# Design review: a nanobody against a HEAT repeat protein from Bacteroides graminisolvens

The target is a HEAT repeat domain-containing protein from Bacteroides graminisolvens, possibly a single domain of it. HEAT repeats are built from paired helices, and the site considered here is mostly helical.

Target sequence: MNWIASEDEFTQICGYLTIARLLMKKGAMDDSAANELLDQAMTAVLAGSYNVRNAAGLALRKFMEHSEEQCFQVCRLVEELENSKDEREQYLYTLVRDVASTF

The starting design is a nanobody, a single antibody domain that binds through three loops, CDR1 to CDR3. Numbering is sequential along each chain shown.

Starting design: DVQLVESGGGLVQAGGSLRLSCAASGFRSSLANSYWGRQAPGKGREWVSGITPIGSRTAYASSVKGRFTISRDNAKNTLYLQMNNLKPEDTALYYCVKPKRPGGFGDILNDDLVYWGQGTQVTVSS

Predicted starting complex, target first:
């Protein structure tokens, strides 16, 4: 029943998975594309549906894994979330710190 | 404590320009949209413009599109509104609005969901 799922949700998931694969192949993004990814993916992780959150999280993971500089960029954005009691904020913080620990 | 301080308002002639600033302190919202709102005399509050956390996207009310430009400087934790070609109907108290939670896109006119400042007065004469 996968193609019966919401068209908007399915399109969003496919978009993030495509971005993740492009990051694996292409290397660095230009600043404009990176800013758009970060704006969209942060919103999706914090406020999107569960399935969209997971796809956006993958795209963020691949963005951070690409370089220590990109990882630090995301670390700075989420550092305010360290002691949050919100489930989605903690999910995002943990995801970022997990990748950061590999550098 | 969260504090939002608007500045840059004043009296200008129609066709003139102003640049508003909103300095934030004690604020934990770099991951949330930021907005400008306004309230004209005798009217309800209305949304004017919004900008995403990194600034990759902006949005404007139809009445100000093409004349107003929102921007932000995250290093200074400051939000801006450049207002050009001002009209008398732009006369209002202008205030910045920030959601209390990162990632939220909720109703920015609901006091329970947002922080907002005292505002800065913009008066446009004919």
């Amino acid at each position: 029943m996968n193609w019966i799922a919401s068209e908007d949700e399915f399109t969003q998931i496919c978009g993030y998975l495509t971005i993740a694969r492009l990051l694996m192949k292409k290397g660095a993004m230009d600043d404009s594309a990176a800013n758009e990814l970060l704006d969209q993916a942060m919103t999706a992780v914090l406020a999107g549906s569960y399935n969209v959150r997971n796809a956006a999280g993958l795209a963020l993971r691949k963005f951070m894994e690409h370089s220590e500089e990109q990882c630090f960029q995301v670390c700075r954005l989420v550092e305010e979330l360290e002691n949050s009691k919100d489930e989605r904020e903690q999910y995002l913080y943990t995801l970022v710190r997990d990748v950061a620990s590999t550098f | 404590d969260v504090q939002l301080v608007e500045s840059g308002g004043g009296l200008v002639q129609a066709g003139g320009s102003l640049r508003l600033s909103c300095a934030a302190s004690g604020f934990r919202s770099s991951l949330a949209n930021s907005y400008w709102g306004r309230q004209a005399p005798g009217k309800g509050r209305e949304w004017v413009s919004g900008i995403t956390p990194i600034g990759s996207r902006t949005a404007y009310a139809s009445s100000v599109k093409g004349r107003f430009t929102i921007s932000r400087d995250n290093a200074k934790n400051t939000l801006y509104l450049q207002m050009n070609n001002l009209k008398p109907e732009d006369t209002a108290l202008y205030y910045c609005v920030k959601p209390k939670r990162p990632g939220g896109f909720g109703d920015i006119l609901n006091d329970d969901l947002v922080y907002w400042g005292q505002g800065t007065q913009v008066t446009v004469s004919s």

Every structure and binding effect below is computed, and however plausible it looks, none has been measured.

In the starting model, CDR1 lies against an acidic and greasy part of the target. Binder Arg28 forms a salt bridge with target Glu89, Ser30 hydrogen-bonds to Glu80, and Leu31 sits among Leu46, Leu77 and Leu81. CDR2 gathers around target Asp39: Thr52, Ile54, Gly55 and Ser56 all hydrogen-bond to it, while Arg57 pairs with Glu36. CDR3 contributes less, with Arg101 in a salt bridge to Asp86 and Pro102 against Leu46. This design is the first incumbent.

## 1. Arg28 to Gln, Ser29 to Thr

Both mutations are in CDR1. Binder Arg28 holds the salt bridge to target Glu89, and its neighbour Ser29 only grazes Glu80. The predicted effect is strongly negative, and the incumbent stays. The mutant's complex is not modelled reliably, so its new contacts cannot be read. A likely factor is that Gln has no charge with which to answer Glu89, though the Thr29 mutation came with it.

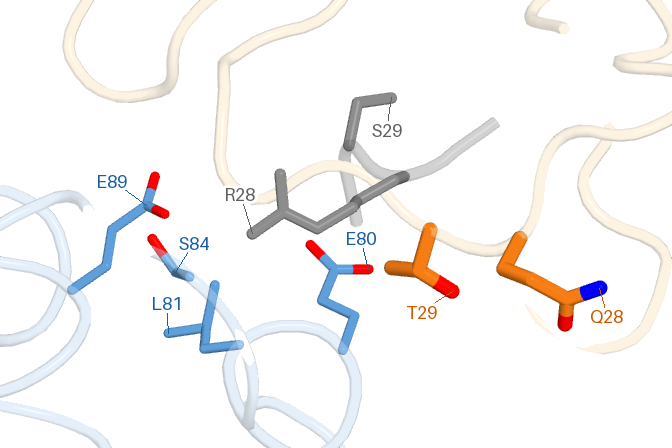
Arg28 to Gln and Ser29 to Thr, with the old side chains gray, the new ones orange and target residues Glu80, Leu81, Ser84 and Glu89 blue; the mutant is laid onto the earlier pose. In every panel, a dashed line is a polar contact in that particular model; the description keeps to bonds found in a majority of the models.

## 2. Ser30 to Ile, Ser56 to Asp

Binder Ser30, in CDR1, hydrogen-bonds to target Glu80. Ser56, in CDR2, rests on Asn35 and Asp39 and hydrogen-bonds to Asp39 through both side chain and backbone. Against the incumbent, the mutant's predicted effect is negative by a wide margin, with no dependable placement to inspect. Asp56 probably brings a negative charge towards the target's own Asp39, while Ile30 cannot replace a side-chain hydrogen bond; the two are not separated.

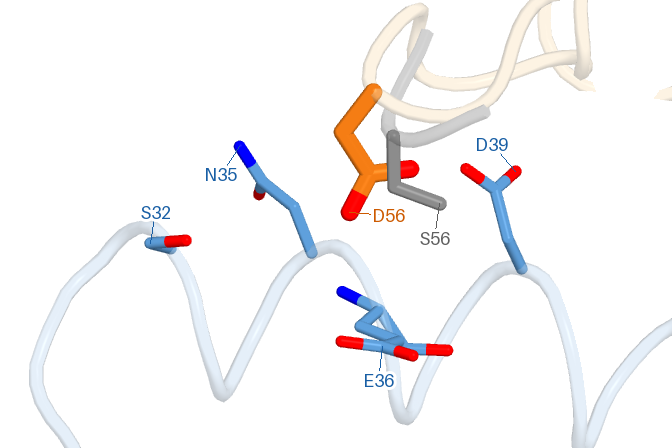
Ser56 to Asp near target residues Ser32, Asn35, Glu36 and Asp39, with the mutant laid onto the earlier pose.

## 3. Leu31 to Ile, Thr52 to Asn, Gly55 to Arg

Binder Leu31 fills the greasy patch of Leu46, Leu77 and Leu81 on the target. In CDR2, Thr52 touches and hydrogen-bonds to Asp39, and Gly55 reaches the same residue through its backbone. For this mutant, too, the predicted effect is strongly negative, so the incumbent is kept. The model gives no trustworthy new contacts. Arg55 is much bulkier than Gly, which may be hard to fit, but three simultaneous mutations leave the blame open.

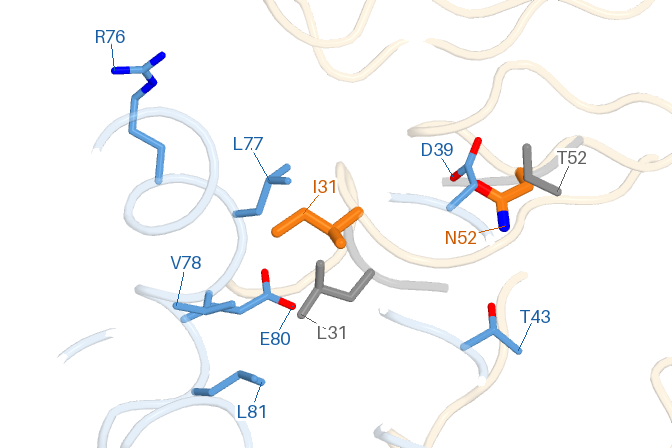
Leu31 to Ile, Thr52 to Asn and Gly55 to Arg around target residues including Asp39, Leu77 and Leu81, with the mutant laid onto the earlier pose.

## 4. Gly103 to Lys, Gly104 to Pro

These mutations fall in CDR3. Binder Gly103 lightly touches target Thr43 and Ala47, and Gly104 has no steady contact. The predicted effect is positive, and Lys103 and Pro104 are carried into the new incumbent. Both new residues make only light contact with Thr43, too little to explain the gain. Pro is stiffer than Gly, so a steadier loop is possible, but the contacts cannot show it.

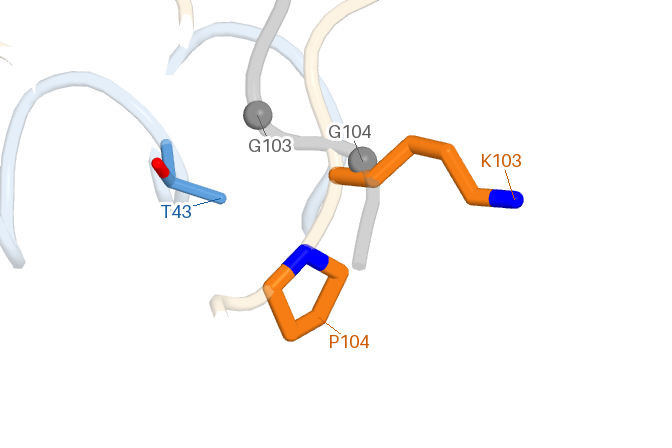
Gly103 to Lys and Gly104 to Pro near target Thr43, with the old binder laid onto the new pose.

## 5. Ser29 to Lys, Pro53 to Asn

Binder Ser29 skims target Glu80 from CDR1, and Pro53 skims Asp39 from CDR2. Neither is a major contact in the incumbent, yet the predicted effect of changing them together is strongly negative. No reliable pose emerges. Lys29 might have been expected to suit the acidic Glu80, so charge alone does not account for this result, and the contacts offer no clear explanation.

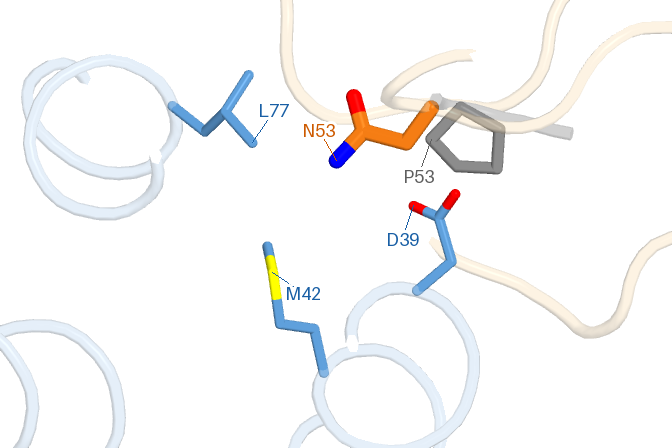
Pro53 to Asn near target residues Asp39, Met42 and Leu77.

## 6. Arg28 to Asn, Ser30 to Tyr, Ser56 to Lys

In the incumbent, binder Arg28 now lies only lightly against Glu80, Leu81, Ser84 and Glu89 of the target. Ser30 hydrogen-bonds to Glu80, and Ser56 touches Asn35, Glu36 and Asp39 while hydrogen-bonding to Asp39. The mutant's predicted effect is negative, and heavily so. Its contacts cannot be resolved with confidence. Replacing Arg28 removes a positive charge beside two Glu residues, a plausible cost, but no single mutation can be held responsible.

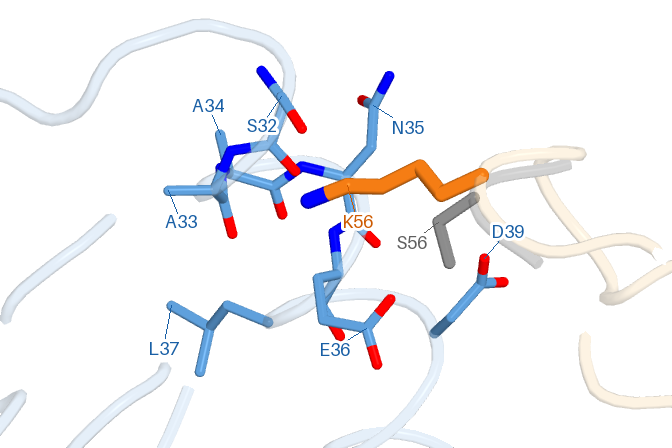
Ser56 to Lys near target residues including Ser32, Asn35, Glu36 and Asp39, with the mutant laid onto the earlier pose.

## 7. Pro53 to Phe, Pro104 to Arg

Binder Pro53 barely meets target Asp39, and Pro104 barely meets Thr43. Relative to the incumbent, the predicted effect is negative, though less severe than in the preceding mutant. This time the pose is readable, and it shows more contact: Phe53 lies on Asp39 and Met42 with a backbone hydrogen bond to Asp39, while Arg104 forms a salt bridge with target Glu7 and hydrogen-bonds to the backbone of Ser6. These gains do not explain the loss. They are a reminder that added contacts need not mean better predicted binding.

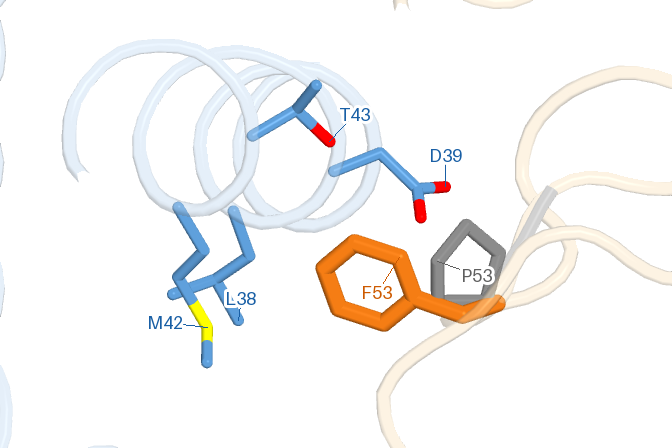
Pro53 to Phe near target residues Leu38, Asp39, Met42 and Thr43.

## 8. Thr52 to Arg, Pro53 to Phe

Binder Thr52 touches target Asp39 and hydrogen-bonds to it; Pro53 beside it makes slight contact with the same residue. The predicted effect is strongly negative, and the incumbent remains in place. The complex is not placed with confidence. Arg52 has the right charge for Asp39, so its much greater size is the likelier difficulty, with Phe53 adding bulk next door.

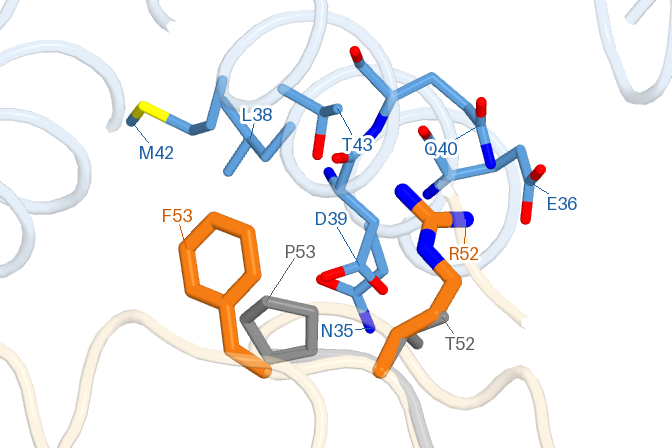
Thr52 to Arg and Pro53 to Phe near target residues including Asn35, Asp39, Met42 and Thr43, with the mutant laid onto the earlier pose.

## 9. Ser30 to Arg, Ile54 to Thr

Binder Ser30 hydrogen-bonds to target Glu80. In CDR2, Ile54 lies on Asn35, Leu38, Asp39 and Leu77, with a backbone hydrogen bond to Asp39. The predicted effect is positive, so the incumbent now adds Arg30 and Thr54 to Lys103 and Pro104. Arg30 gains a salt bridge with Glu79 and a side-chain hydrogen bond to the backbone of Arg76. Thr54 gives up Leu38 and Leu77 but gains side-chain hydrogen bonds to Asp39 and the backbone of Asn35. Better-matched charge and polarity probably help, although the two shares are unknown.

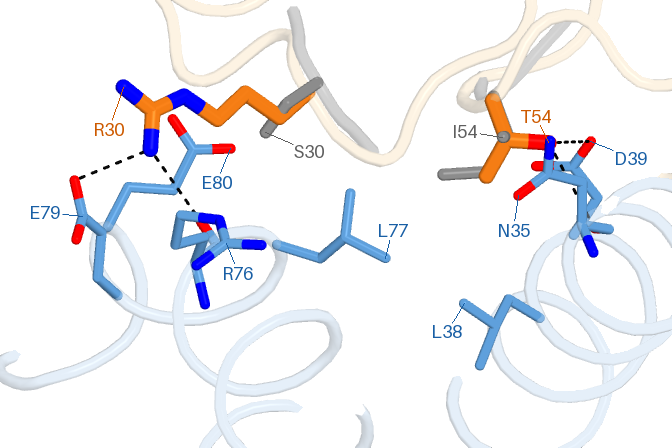
Ser30 to Arg and Ile54 to Thr near target residues including Asn35, Asp39, Glu79 and Glu80.

## 10. Pro53 to Leu, Ser56 to Gly, Asn110 to Leu

Binder Pro53 now rests on target Asp39. Ser56 touches Asn35 and Glu36 and hydrogen-bonds to Asp39, whereas Asn110, in CDR3, has no steady target contact. Together the mutations have a strongly negative predicted effect. Leu53 does reach Met42 and Leu77, but Gly56 only brushes Asp39, and hydrogen bonds from Arg30 and Thr54 to the target's backbone disappear. Losing Ser56's polar side chain is a likely cost; Leu110 still touches nothing steadily.

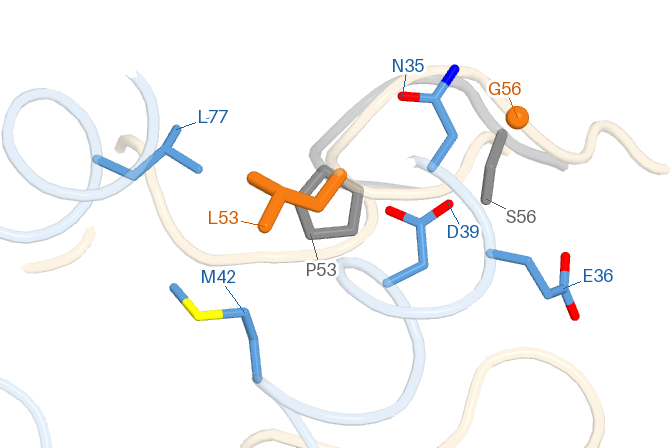
Pro53 to Leu and Ser56 to Gly near target residues Asn35, Glu36, Asp39, Met42 and Leu77.

## 11. Pro53 to Leu, Pro102 to Ile

Binder Pro53 lies on target Asp39, and Pro102, in CDR3, lies on Leu46. Compared with the incumbent, this mutant has a negative predicted effect. Leu53 again finds Met42 and Leu77, and Ile102 adds Thr43 to Leu46. Elsewhere, Arg30 loses its hydrogen bond to the backbone of Arg76, Leu31 leaves Met42, and Ser56 loses its backbone hydrogen bond to Asp39. Those losses may outweigh the greasy contacts gained.

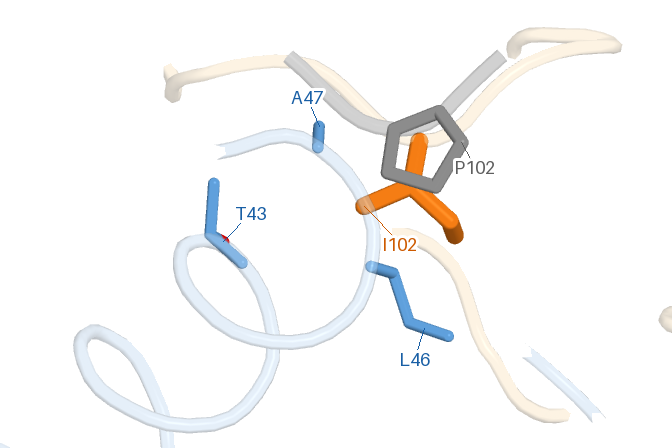
Pro102 to Ile near target residues Thr43, Leu46 and Ala47.

## 12. Ser29 to Tyr, Thr54 to Lys

Binder Ser29 just reaches target Glu80. Thr54 does far more, touching Asn35 and Asp39 and hydrogen-bonding to both. The predicted effect is strongly negative, and the incumbent is unchanged. With no dependable pose, the new contacts stay unknown. Lys54 is longer and bulkier than Thr, and probably cannot preserve the same close set of contacts; the role of Tyr29 is not isolated.

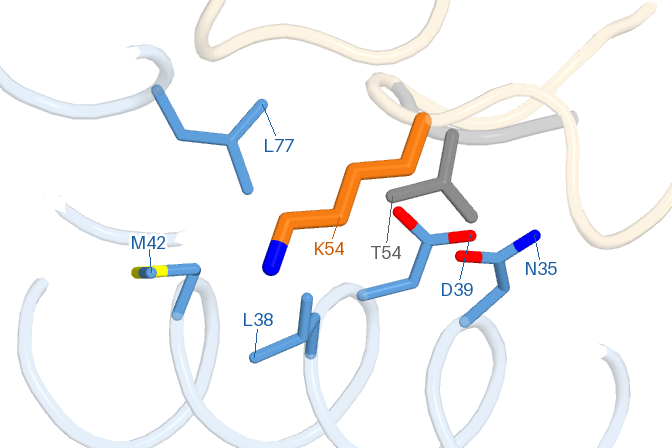
Thr54 to Lys near target residues including Asn35, Asp39 and Leu77, with the mutant laid onto the earlier pose.

## 13. Arg30 to Tyr, Arg57 to Lys

Binder Arg30 forms the salt bridge with target Glu79 and hydrogen-bonds to Glu80 and the backbone of Arg76. Arg57, at the end of CDR2, pairs with Glu36. The mutant's predicted effect is negative. Tyr30 retains only faint contact with Leu77 and Glu80, and Lys57 has no steady contact despite keeping its positive charge. The loss of two salt bridges is the probable reason.

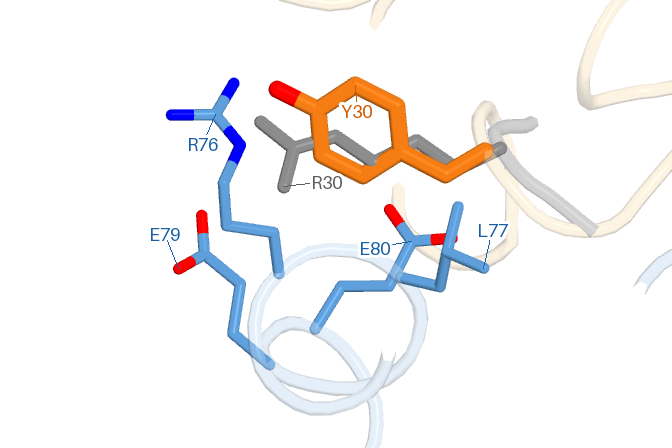
Arg30 to Tyr near target residues Arg76, Leu77, Glu79 and Glu80.

## 14. Ser29 to Phe, Pro53 to Leu, Pro102 to Ile

Binder Ser29 grazes target Glu80, Pro53 rests on Asp39, and Pro102 rests on Leu46. The predicted effect is positive, and Phe29, Leu53 and Ile102 join the incumbent. Leu53 meets Asp39, Met42 and Leu77; Ile102 meets Thr43, Leu46 and Ala47. Mutant 11 has the same changes without Phe29 and fares worse than the same incumbent, so Phe29 makes the difference in this setting. Yet it only grazes Glu80, and its direct contacts do not explain why.

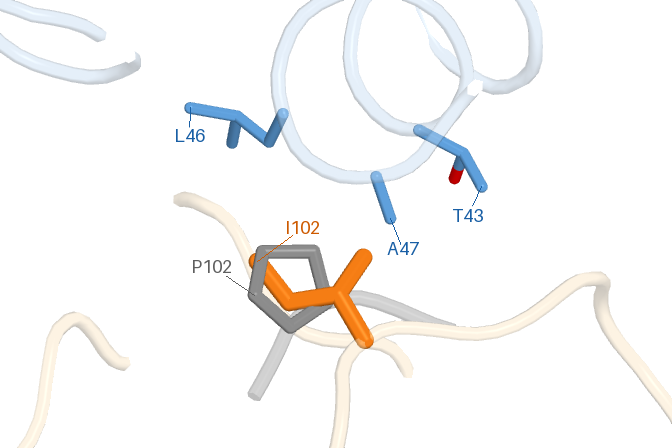
Pro102 to Ile near target residues Thr43, Leu46 and Ala47.

## 15. Leu31 to Arg, Leu53 to Ile

Binder Leu31 is now surrounded by target Met42, Leu46, Leu77 and Leu81, and Leu53 lies on Asp39, Met42 and Leu77. The predicted effect is strongly negative, leaving the incumbent as it was. The pose is too uncertain to supply new contacts. Putting the charged Arg31 into a greasy patch is the likely problem, while the effect of Ile53 remains unresolved.

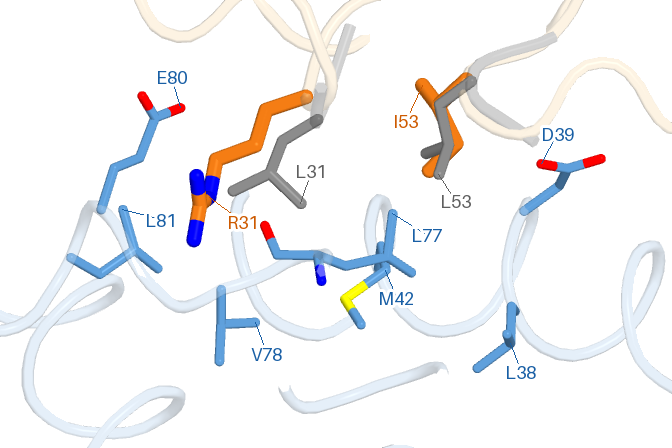
Leu31 to Arg and Leu53 to Ile near target residues including Asp39, Met42, Leu77 and Leu81, with the mutant laid onto the earlier pose.

## 16. Leu53 to Trp, Thr54 to Asn

Binder Leu53 covers target Asp39, Met42 and Leu77. Thr54 touches Asn35 and Asp39, hydrogen-bonding to Asp39 through side chain and backbone. Against the incumbent, the predicted effect is again strongly negative, without a confident structure. Trp53 is greasy like Leu but much larger, so crowding is a reasonable suspicion. Asn54 is polar like Thr, and its part cannot be judged separately.

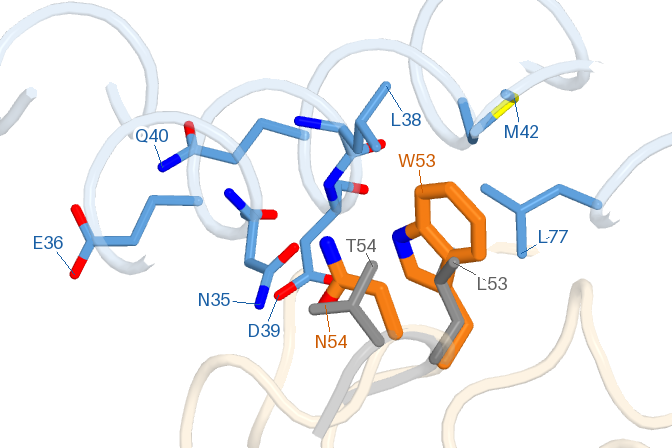
Leu53 to Trp and Thr54 to Asn near target residues including Asn35, Asp39, Met42 and Leu77, with the mutant laid onto the earlier pose.

## 17. Arg30 to Gly, Leu31 to Phe

Binder Arg30 has a salt bridge with target Glu79 and a side-chain hydrogen bond to the backbone of Arg76. Leu31 occupies the patch formed by Met42, Leu46, Leu77 and Leu81. The predicted effect is negative and large. No reliable contacts can be assigned to the mutant. Gly30 has no side chain to meet Glu79, a probable loss; Phe31 remains greasy but is bigger, and its effect is not isolated.

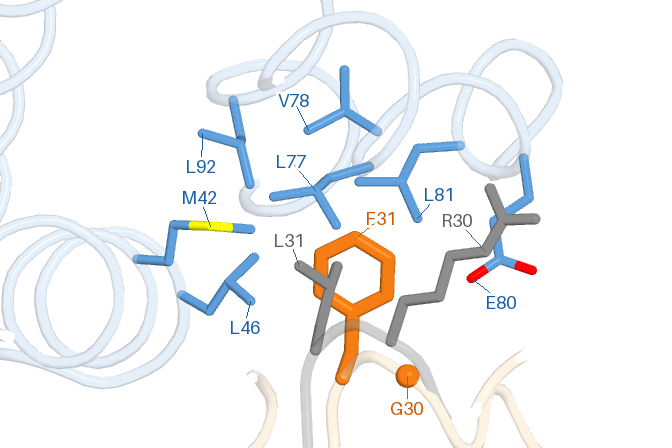
Arg30 to Gly and Leu31 to Phe near target residues including Met42, Leu46, Leu77 and Leu81.

## 18. Arg28 to Ser, Ser56 to Arg

Binder Arg28 has a salt bridge with target Glu89, touches Leu81, and hydrogen-bonds to the backbone of Glu80. Ser56 rests on Asn35 and hydrogen-bonds to Asp39. The predicted effect is strongly negative, and the incumbent holds. Ser28 only brushes Leu81 and Glu89. Arg56 turns to Ser32 and Asn35, hydrogen-bonding to Ser32 but losing Asp39. The missing salt bridge at Glu89 probably matters most, though both positions changed.

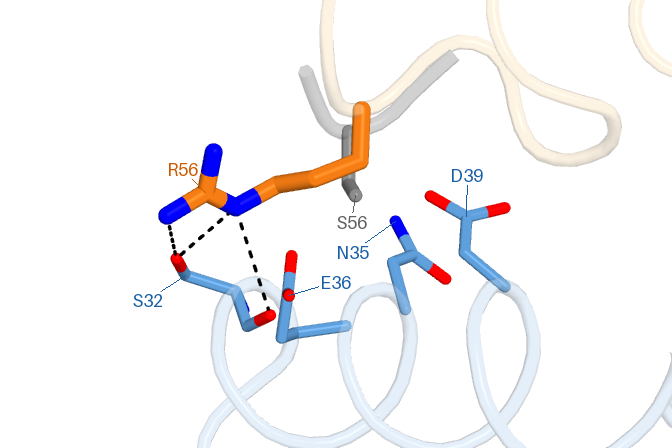
Ser56 to Arg near target residues Ser32, Asn35, Glu36 and Asp39.

## The final design

The best design is the incumbent from mutant 14. It differs from the start by Phe29, Arg30, Leu53, Thr54, Ile102, Lys103 and Pro104, and its overall predicted effect relative to the start is strongly positive. Confidence in its modelled interface is moderate.

Final design: DVQLVESGGGLVQAGGSLRLSCAASGFRFRLANSYWGRQAPGKGREWVSGITLTGSRTAYASSVKGRFTISRDNAKNTLYLQMNNLKPEDTALYYCVKPKRIKPFGDILNDDLVYWGQGTQVTVSS

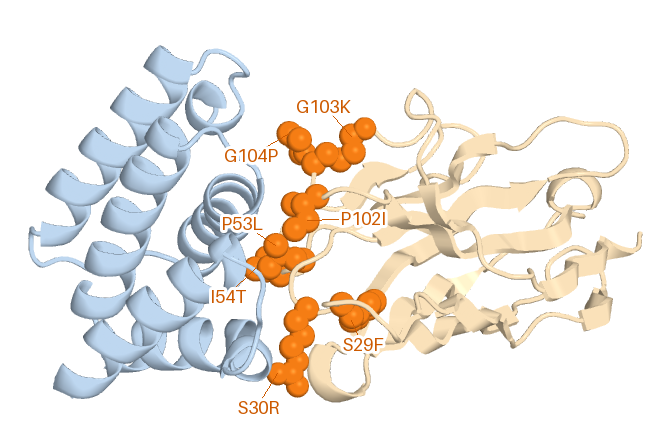
The whole final complex, with the target pale blue, the binder pale orange and the side chains that differ from the start shown as orange spheres.

## What this target wants from a binder

The predictions favor positive charge in CDR1 facing the target's acidic residues. Arg28 serves Glu89, and every mutant replacing it does badly, always alongside another change. Arg30 serves Glu79; Tyr or Gly there accompanies losses. Between these charges and CDR2, Leu31 suits the patch of Met42, Leu46, Leu77 and Leu81, and no mutant with Ile, Arg or Phe there improves.

Around Asp39, the predictions favor small side chains that can hydrogen-bond: Thr52, Thr54 and Ser56. Larger or charged replacements all sit in losing mutants, as does Gly56, so neither added charge nor simple trimming looks safe. Gly55 is best left alone, on the evidence of one crowded mutant. Arg57 is worth keeping for Glu36, since Lys57 loses that contact.

Leu53 and Ile102 offer greasy contact with Met42, Leu77, Leu46 and Ala47, but they are favored only together with Phe29. Lys103 and Pro104 are favored as a pair, for reasons the contacts leave unclear. Above all, avoid judging a mutation by its contacts alone: Phe53 and Arg104 gain several and still lose, while Phe29 gains almost none and tips the balance.